# Minibinder variants against a Flavobacteriales OmpH family protein

A lone methionine stood among the leucines, alanines, glutamines and charged residues of a mostly helical site on the target, an OmpH family outer membrane protein from unclassified Flavobacteriales. Variants of a 63-residue minibinder were ranked against this target, each compared with the baseline, meaning the best design up to that point. All structures and binding outcomes here were computed, and none was measured.

Target sequence: MRYLSIIALITLFSVSSAYAQSKMKFGHINSQELLEAMPEKAEADKALEDFAMQLEKQLQAMSSEYENKIRDYEANSAVMSDIIRQTKEGEIQDLGQRIQSFQQNAQQSLGKKEAEVYQPILDKAKEGIEAVSKEGGYAYVFDSSAGTLLYQPEGDNIIDLVKKKLGITGPPPAPTE

Starting binder sequence: SKARSIKKFLLFVILNQLINASPAQRPVIQEYARRMQRLIDDDDADGREALRLFRDFRRALAQ

Backbone model:
């Protein structure tokens, strides 16, 4: 009798252990689709566009002044004294250098602005994915945006859960312009 | 379009590289200016696409 109870306990434990090993829960999400649904992306796009417009206006103003100095020099250089001609040539050269410096600095500033406006959005998306993944008991969640998933059943797609976690309930905001 | 200011700024940057361009650099600058102009004309292309094209330009110009 005692051996039958021990055998039954051993077999029950073995069956339970086999069932505990049976499944890992996997999910997937298209991270680009998530980002496009976030209202913060439209705001960041506009902030970056407004910044780029300010840079464009300044570059255009400097380039127009450069062209004006060239045109004035070409119209008048034959009647300038040597001192005046050298002064005007120096001004043109100095403005050309200032334009090149502005372009390098503005290009760098545009790259920094892009990172500043998008990084908080990427962080929020990552936190939302992590929260949903932990709450849903997922062992792994894969990003499908790069086209590297060969099989991605729709039932494993967590995008709607992440949208709910982030408070996204409507269609994406309309693009500007 | 949505990213027009970014595209226009980067076009002006590409074109102003002609000020000090070598003869070998001129075709590269002109080709990428044409590509950026096509992005300006494409309402579906966004500013991130324009920034990626500009990075490719810088890489090509360094050749």

In the starting model, the binder's first helix lay along the target from Leu48 to Leu59 and reached across to Gln103, Ala106 and Leu110. Its third helix met target Gln107, Leu110 and Glu114. Every replacement below was made in the binder.

## 1. Leu51Tyr

With Leu51Tyr applied, predicted binding was reduced. The leucine, in the third helix, had rested against target Leu110 and Glu114, and the tyrosine variant could not be placed reliably. A rigid ring may have been too bulky for that space.

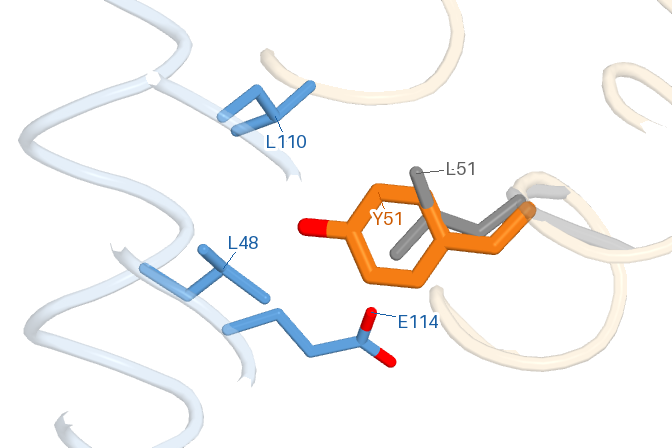
Leu51Tyr laid onto the baseline pose near target Leu48, Leu110 and Glu114, with the old side chain gray, the new one orange and target residues blue. In every panel, a dashed line is a polar contact in that particular model; the text follows the consensus of the predictions, so the two can differ.

## 2. Arg58Met

According to the structural model, Arg58Met decreased binding. This third-helix arginine had only grazed target Gln107, yet no dependable pose emerged with methionine. Losing a positive charge near an acidic site may have mattered, but so light a contact did not explain the result.

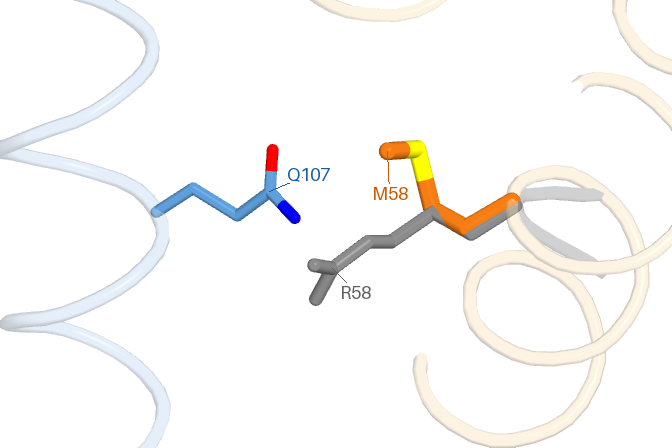
Arg58Met overlaid on the baseline pose beside target Gln107.

## 3. Arg4Asn

The computed outcome of Arg4Asn for target engagement was a loss. The arginine, early in the first helix, had brushed target Glu49 and Glu177, and the variant's placement was uncertain. A short, neutral asparagine plausibly gave up long-range attraction to those carboxylates.

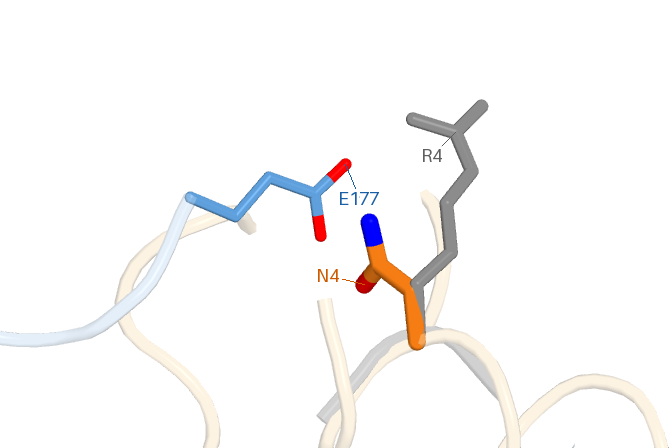
Arg4Asn overlaid on the baseline pose beside target Glu177.

## 4. Phe9His

Predicted affinity after Phe9His stood below that of the baseline. From the first helix, the phenylalanine had spanned target Leu55, Glu56, Leu59, Ala106 and Leu110. The histidine variant had no settled pose, probably because a smaller, more polar ring suited this largely hydrophobic patch poorly.

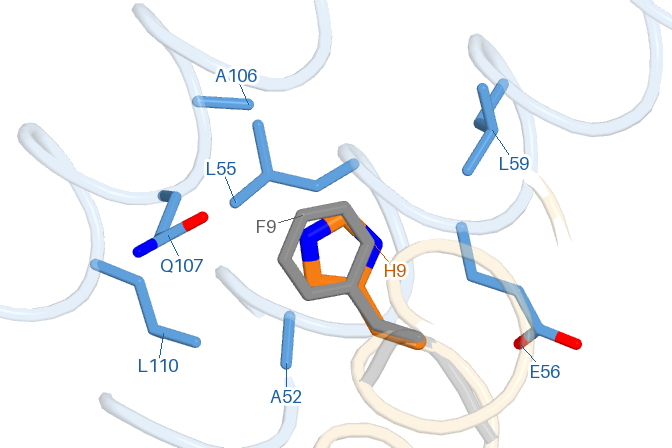
Phe9His overlaid on the baseline pose among target Leu55, Glu56, Leu59, Ala106 and Leu110.

## 5. Lys8Thr

With Lys8Thr applied, binding was expected to weaken. The first-helix lysine had lain against target Glu56, whereas the variant could not be positioned with confidence. Threonine lacks lysine's reach and charge and is less suited to a helix, and any of these could have contributed.

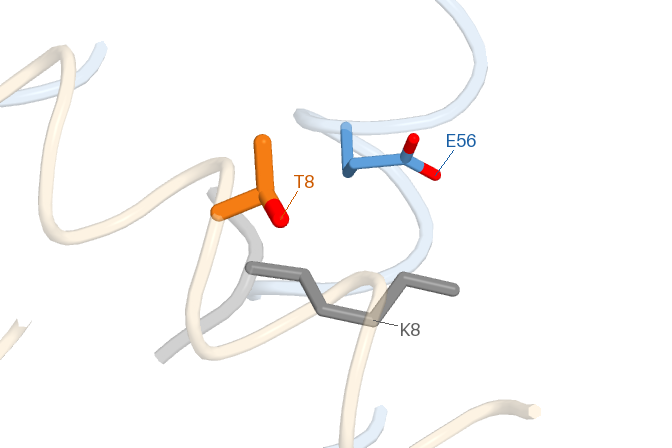
Lys8Thr beside target Glu56.

## 6. Ile6Leu

In the model, Ile6Leu decreased binding. The first-helix isoleucine had fitted against target Leu48, Glu49 and Ala52, and leucine left the pose in doubt. The two side chains match in size, so the starting interface may have been sensitive to branching here.

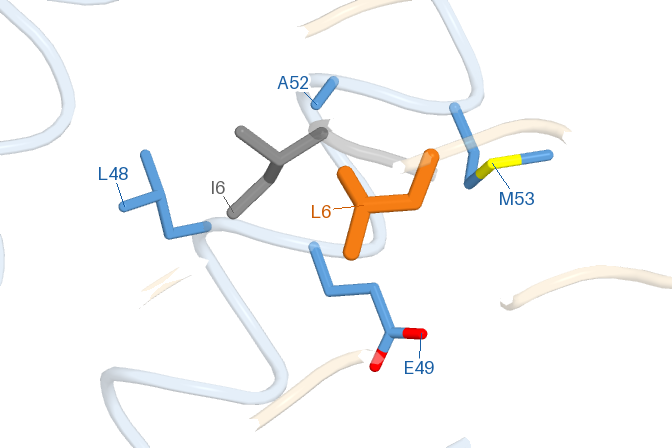
Ile6Leu near target Leu48, Glu49, Ala52 and Met53.

## 7. Asn16Asp

The predicted result of Asn16Asp was a loss of engagement. The asparagine, late in the first helix, had touched target Gln103, and aspartate yielded no trustworthy arrangement. With shape nearly conserved, the added negative charge was the likelier cause.

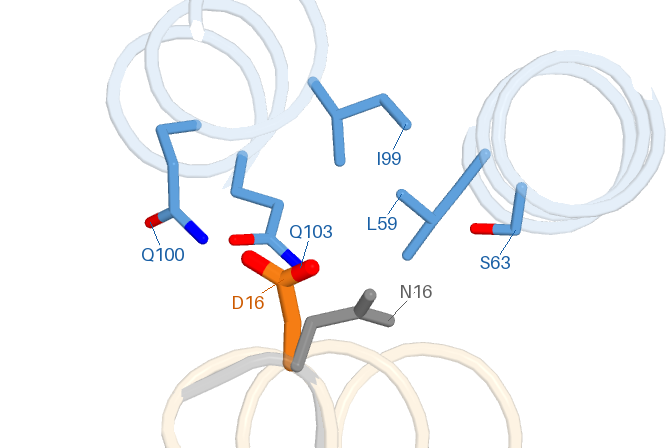
Asn16Asp overlaid on the baseline pose near target Leu59, Gln100 and Gln103.

## 8. Ile19Gly

Modelled affinity after Ile19Gly fell below the baseline's. This loop isoleucine had made no lasting contact with the target, and the variant's pose was unresolved, so contacts offered no explanation. Glycine may have loosened the loop following the first helix.

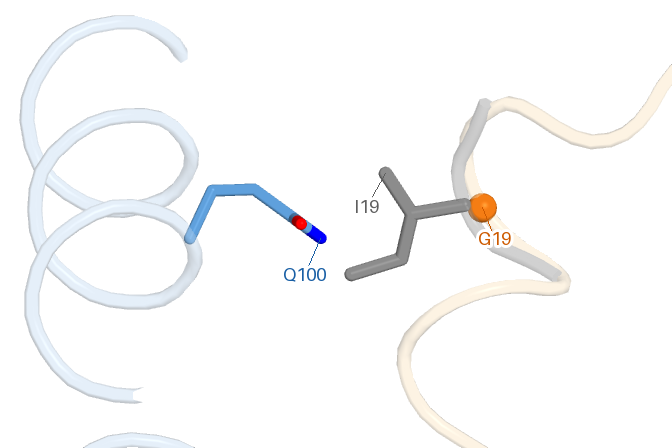
Ile19Gly overlaid on the baseline pose near target Gln100.

## 9. Leu51Phe

With Leu51Phe applied, computed binding was reduced, and the starting design remained the baseline. Leucine's fit against target Leu110 and Glu114 again gave way to an uncertain pose. Since phenylalanine and tyrosine both lost ground, the ring seemed more at fault than tyrosine's hydroxyl.

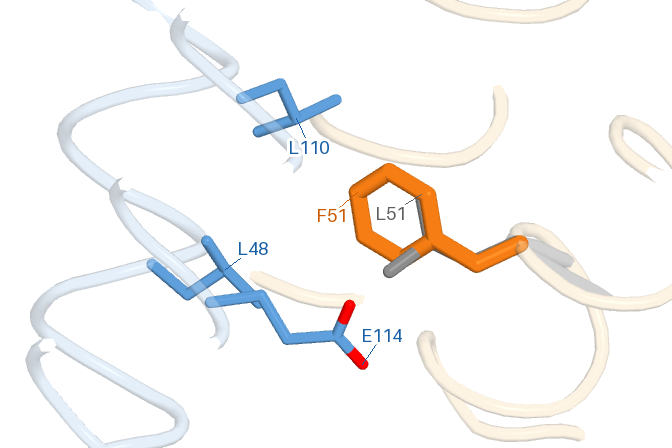
Leu51Phe overlaid on the baseline pose near target Leu48, Leu110 and Glu114.

## 10. Phe12Ser

According to the structural model, Phe12Ser increased binding, and the variant became the baseline. The first-helix phenylalanine had leaned on target Glu56 and Leu59. Serine instead formed a hydrogen bond to target Gln103, and the binder shifted on the site.

Binder Lys2 gained a salt bridge to target Asp50, and binder Lys2 and Ile6 both met target Met53. The backbone hydrogen bonds from binder Ser1 and Ala3 to target Glu177 and Glu49 were lost, as was the contact of binder Ser5 with target Ala52. Removing the ring may have let the whole helix settle more favorably.

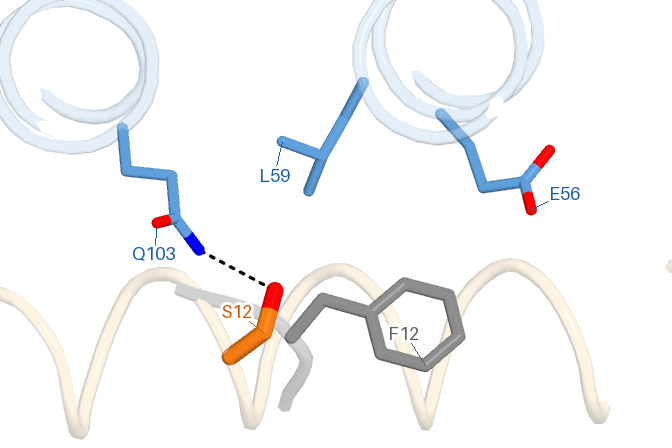
Phe12Ser near target Glu56, Leu59 and Gln103.

## 11. Val13Leu

The predicted outcome of Val13Leu was a large improvement in engagement, and it was carried forward. In the shifted pose, this first-helix valine had touched target Gln107, whereas leucine reached target Gln103 and Ala106. Binder Gln17 gained a hydrogen bond to target Gln107, and binder Ser5 met target Glu56.

Leucine's longer reach and stronger helix preference probably both helped. Binder Arg58 left target Gly111, and binder Ser12 lost its hydrogen bond to target Gln103, which suggested that this bond was dispensable.

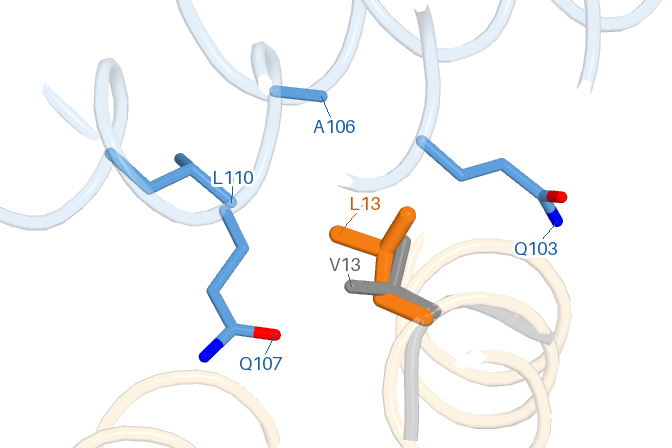
Val13Leu near target Gln103, Ala106, Gln107 and Leu110.

## 12. Ile19Pro

Predicted affinity after Ile19Pro stood above that of the baseline, and the proline was kept. The loop isoleucine had by then come against target Gln100, but proline made no persistent contact, and binder Arg52 moved near the like-charged target Lys41. These contacts did not account for the gain. A stiffer loop was one possibility, consistent with the earlier loss on introducing flexible glycine.

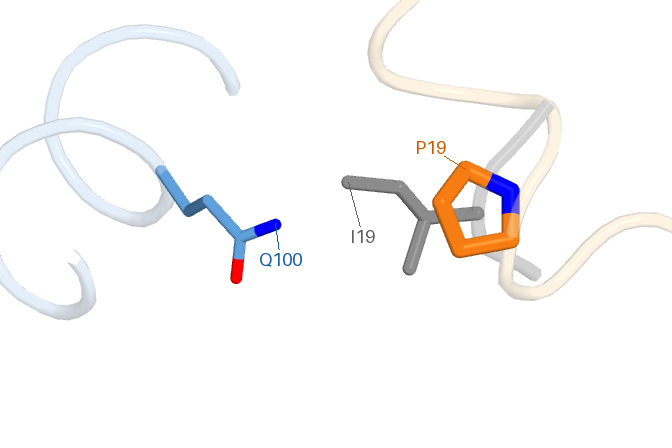
Ile19Pro near target Gln100.

## 13. Asn16Gly

With Asn16Gly applied, predicted binding was roughly maintained, and the baseline kept its asparagine. Contact with target Gln103 gave way to backbone hydrogen bonds with target Gln100 and Gln104. Binder Ser12 and Gln17 gained hydrogen bonds to target Gln103 and Gln104, while binder Ser5 and Ile6 parted from target Glu56 and Ala52, respectively. Gains at one end of the helix apparently offset losses at the other.

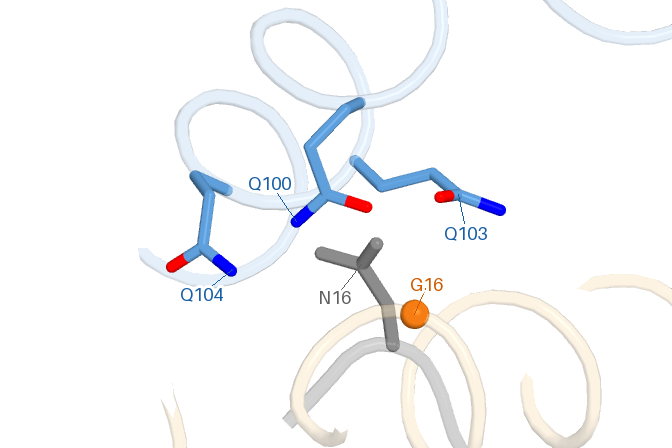
Asn16Gly near target Gln100, Gln103 and Gln104.

## 14. Phe9Val

In the model, Phe9Val sharply decreased binding. The ring had covered target Leu55, Glu56 and Leu59 in the baseline, and the valine variant had no reliable placement. Together with the histidine result, this suggested that the position needed both size and hydrophobicity.

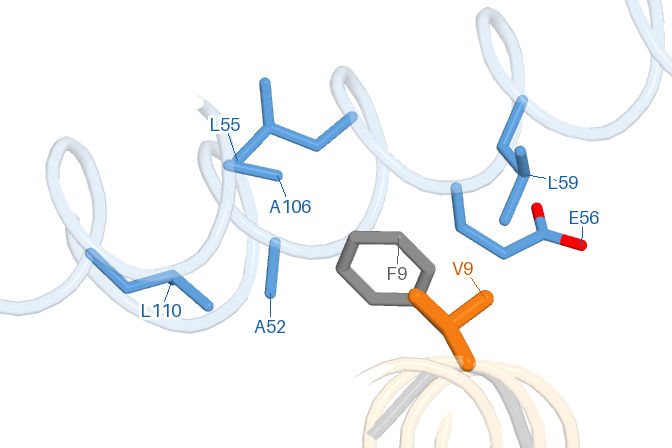
Phe9Val overlaid on the baseline pose among target Leu55, Glu56, Leu59, Ala106 and Leu110.

## 15. Lys2Leu

The computed outcome of Lys2Leu for engagement was a large loss. Both side chains touched target Met53 from the start of the first helix. With leucine, however, binder Ser5 lost target Met53 and Glu56, and binder Ile6 lost target Ala52. Lysine's charge may have helped hold this end of the helix against an acidic stretch of the target.

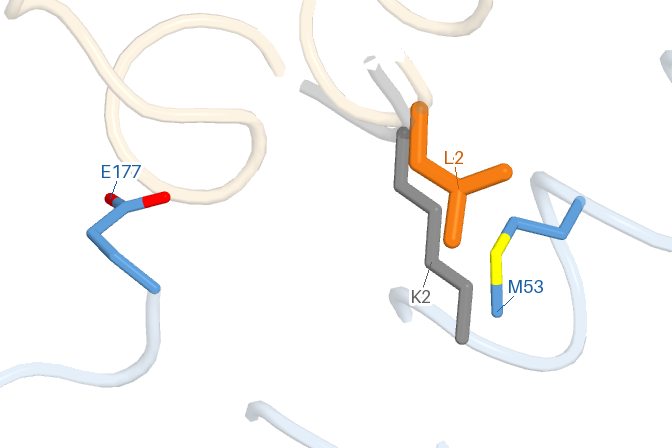
Lys2Leu near target Met53 and Glu177.

## 16. Leu13Phe

Expected affinity after Leu13Phe stood far below the baseline's. Leucine had nestled against target Gln103 and Ala106, and phenylalanine left no convincing pose. The space seemed to suit a medium side chain, with valine too short and an aromatic ring too large or rigid.

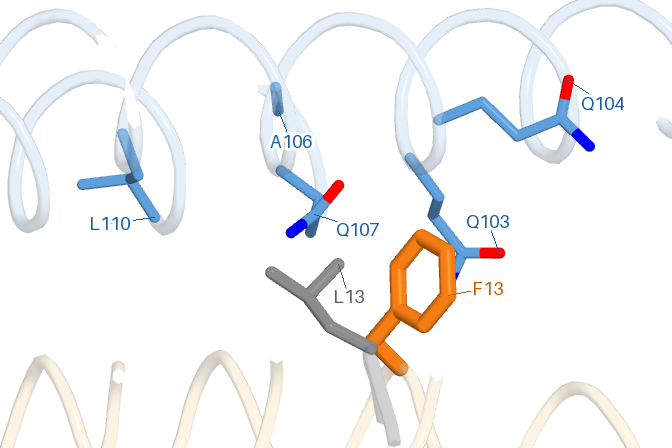
Leu13Phe overlaid on the baseline pose near target Gln103, Ala106, Gln107 and Leu110.

## 17. Ile6Leu

With Ile6Leu applied to this later baseline, modelled binding was about the same, and isoleucine stayed. Leucine kept the contacts with target Ala52 and Met53 but not Glu49. Binder Ser5 left target Met53, while binder Arg48 lost both a backbone hydrogen bond to target Glu49 and its unfavorable closeness to target Lys41. The same replacement had hurt the starting design, so tolerance probably depended on the pose and the rest of the interface.

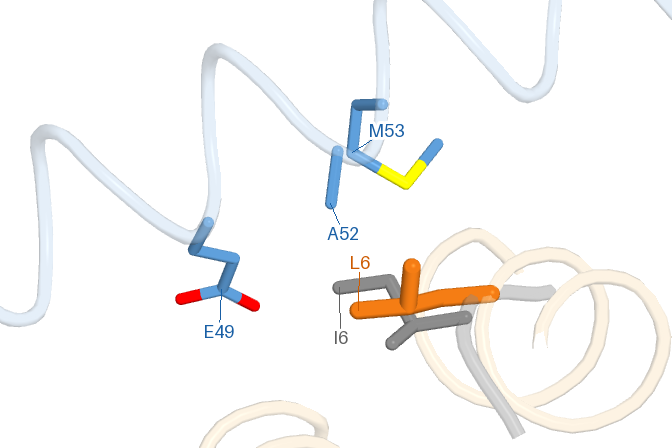
Ile6Leu near target Glu49, Ala52 and Met53.

## 18. Phe54Trp

According to the structural model, Phe54Trp decreased binding. Both rings lay against target Gln107 and Leu110 from the third helix. With tryptophan, binder Leu13 and Gln17 made new contacts with target Gln107, while binder Arg58 lost its own. The contacts gave no clear reason for the decline, though the larger ring may have crowded its neighbors.

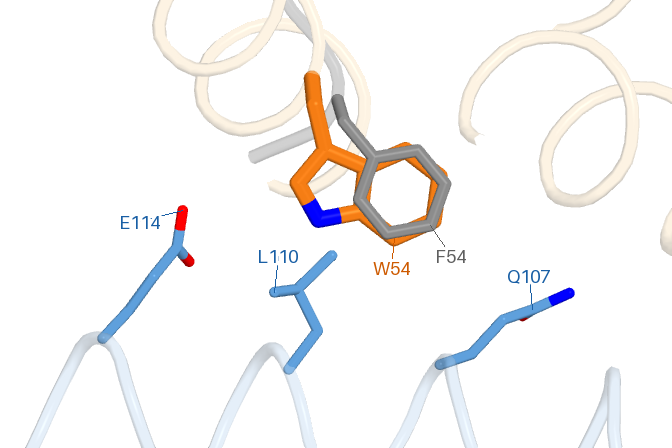
Phe54Trp near target Gln107, Leu110 and Glu114.

## 19. Asn16Asp

The predicted outcome of Asn16Asp on this later baseline was a large loss of engagement. Aspartate kept the contact with target Gln103 and added a hydrogen bond to target Gln104. Elsewhere, binder Ile6 lost target Ala52, and binder Arg48 lost its salbridge with target Asp45 while moving clear of target Lys41. Aspartate hurt in both backgrounds whereas glycine was tolerated, which pointed to the negative charge as the problem.

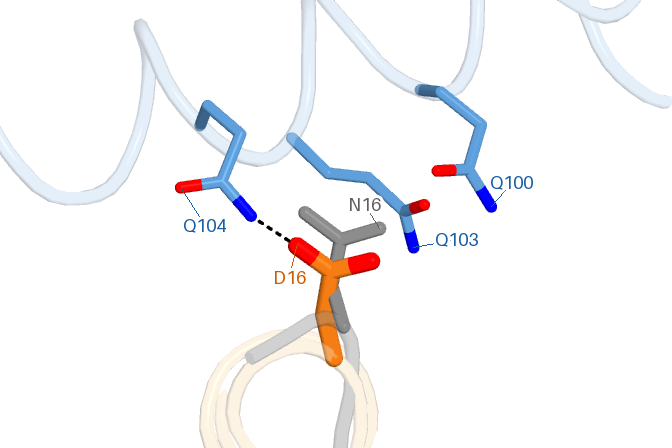
Asn16Asp near target Gln100, Gln103 and Gln104.

## The best design

The top-ranked variant was Phe12Ser/Val13Leu/Ile19Pro. Its predicted binding was far better than that of the start, and its interface was modelled with confidence.

Final binder sequence: SKARSIKKFLLSLILNQLPNASPAQRPVIQEYARRMQRLIDDDDADGREALRLFRDFRRALAQ

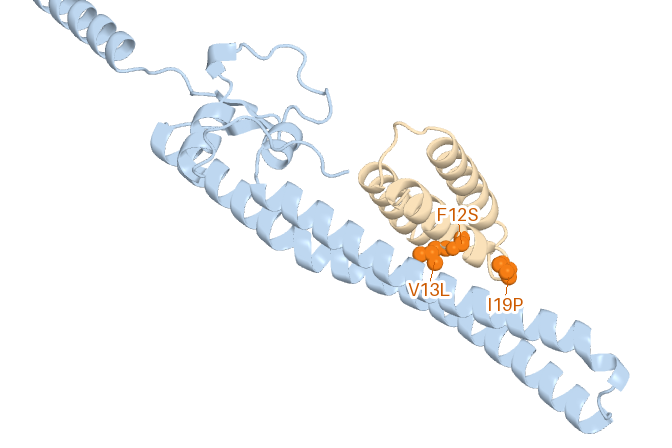
The final complex, with the target pale blue, the binder pale orange and the side chains of Phe12Ser/Val13Leu/Ile19Pro as orange spheres.

## What this target wanted from a binder

The predictions favored a first helix with well-fitted hydrophobic side chains. Binder Phe9 supplied a large nonpolar ring against target Leu55 and Leu59, binder Leu13 a medium aliphatic chain against target Gln103 and Ala106, and binder Ile6 a branched one against target Ala52 and Met53. Around these, the models preferred lysine at binder position 2, a small serine at 12, a neutral residue at 16 and proline in the loop at 19.

On the third helix of the final model, binder Leu51 lay against target Leu48 and Glu49, and binder Phe54 against target Gln107 and Leu110. Binder Arg48, Arg52 and Arg55 formed salt bridges among target Glu36, Asp45 and Glu114, although no variant tested those arginines.

The predictions argued against aromatic rings at binder positions 13 and 51, tryptophan at 54, smaller or more polar residues at 9, aspartate at 16 and glycine at 19. They also disfavored the neutral replacements tried for binder Lys2, Arg4, Lys8 and Arg58. Positions 4, 8, 51 and 58 were varied only before the pose shifted, so those preferences were less certain for the final arrangement.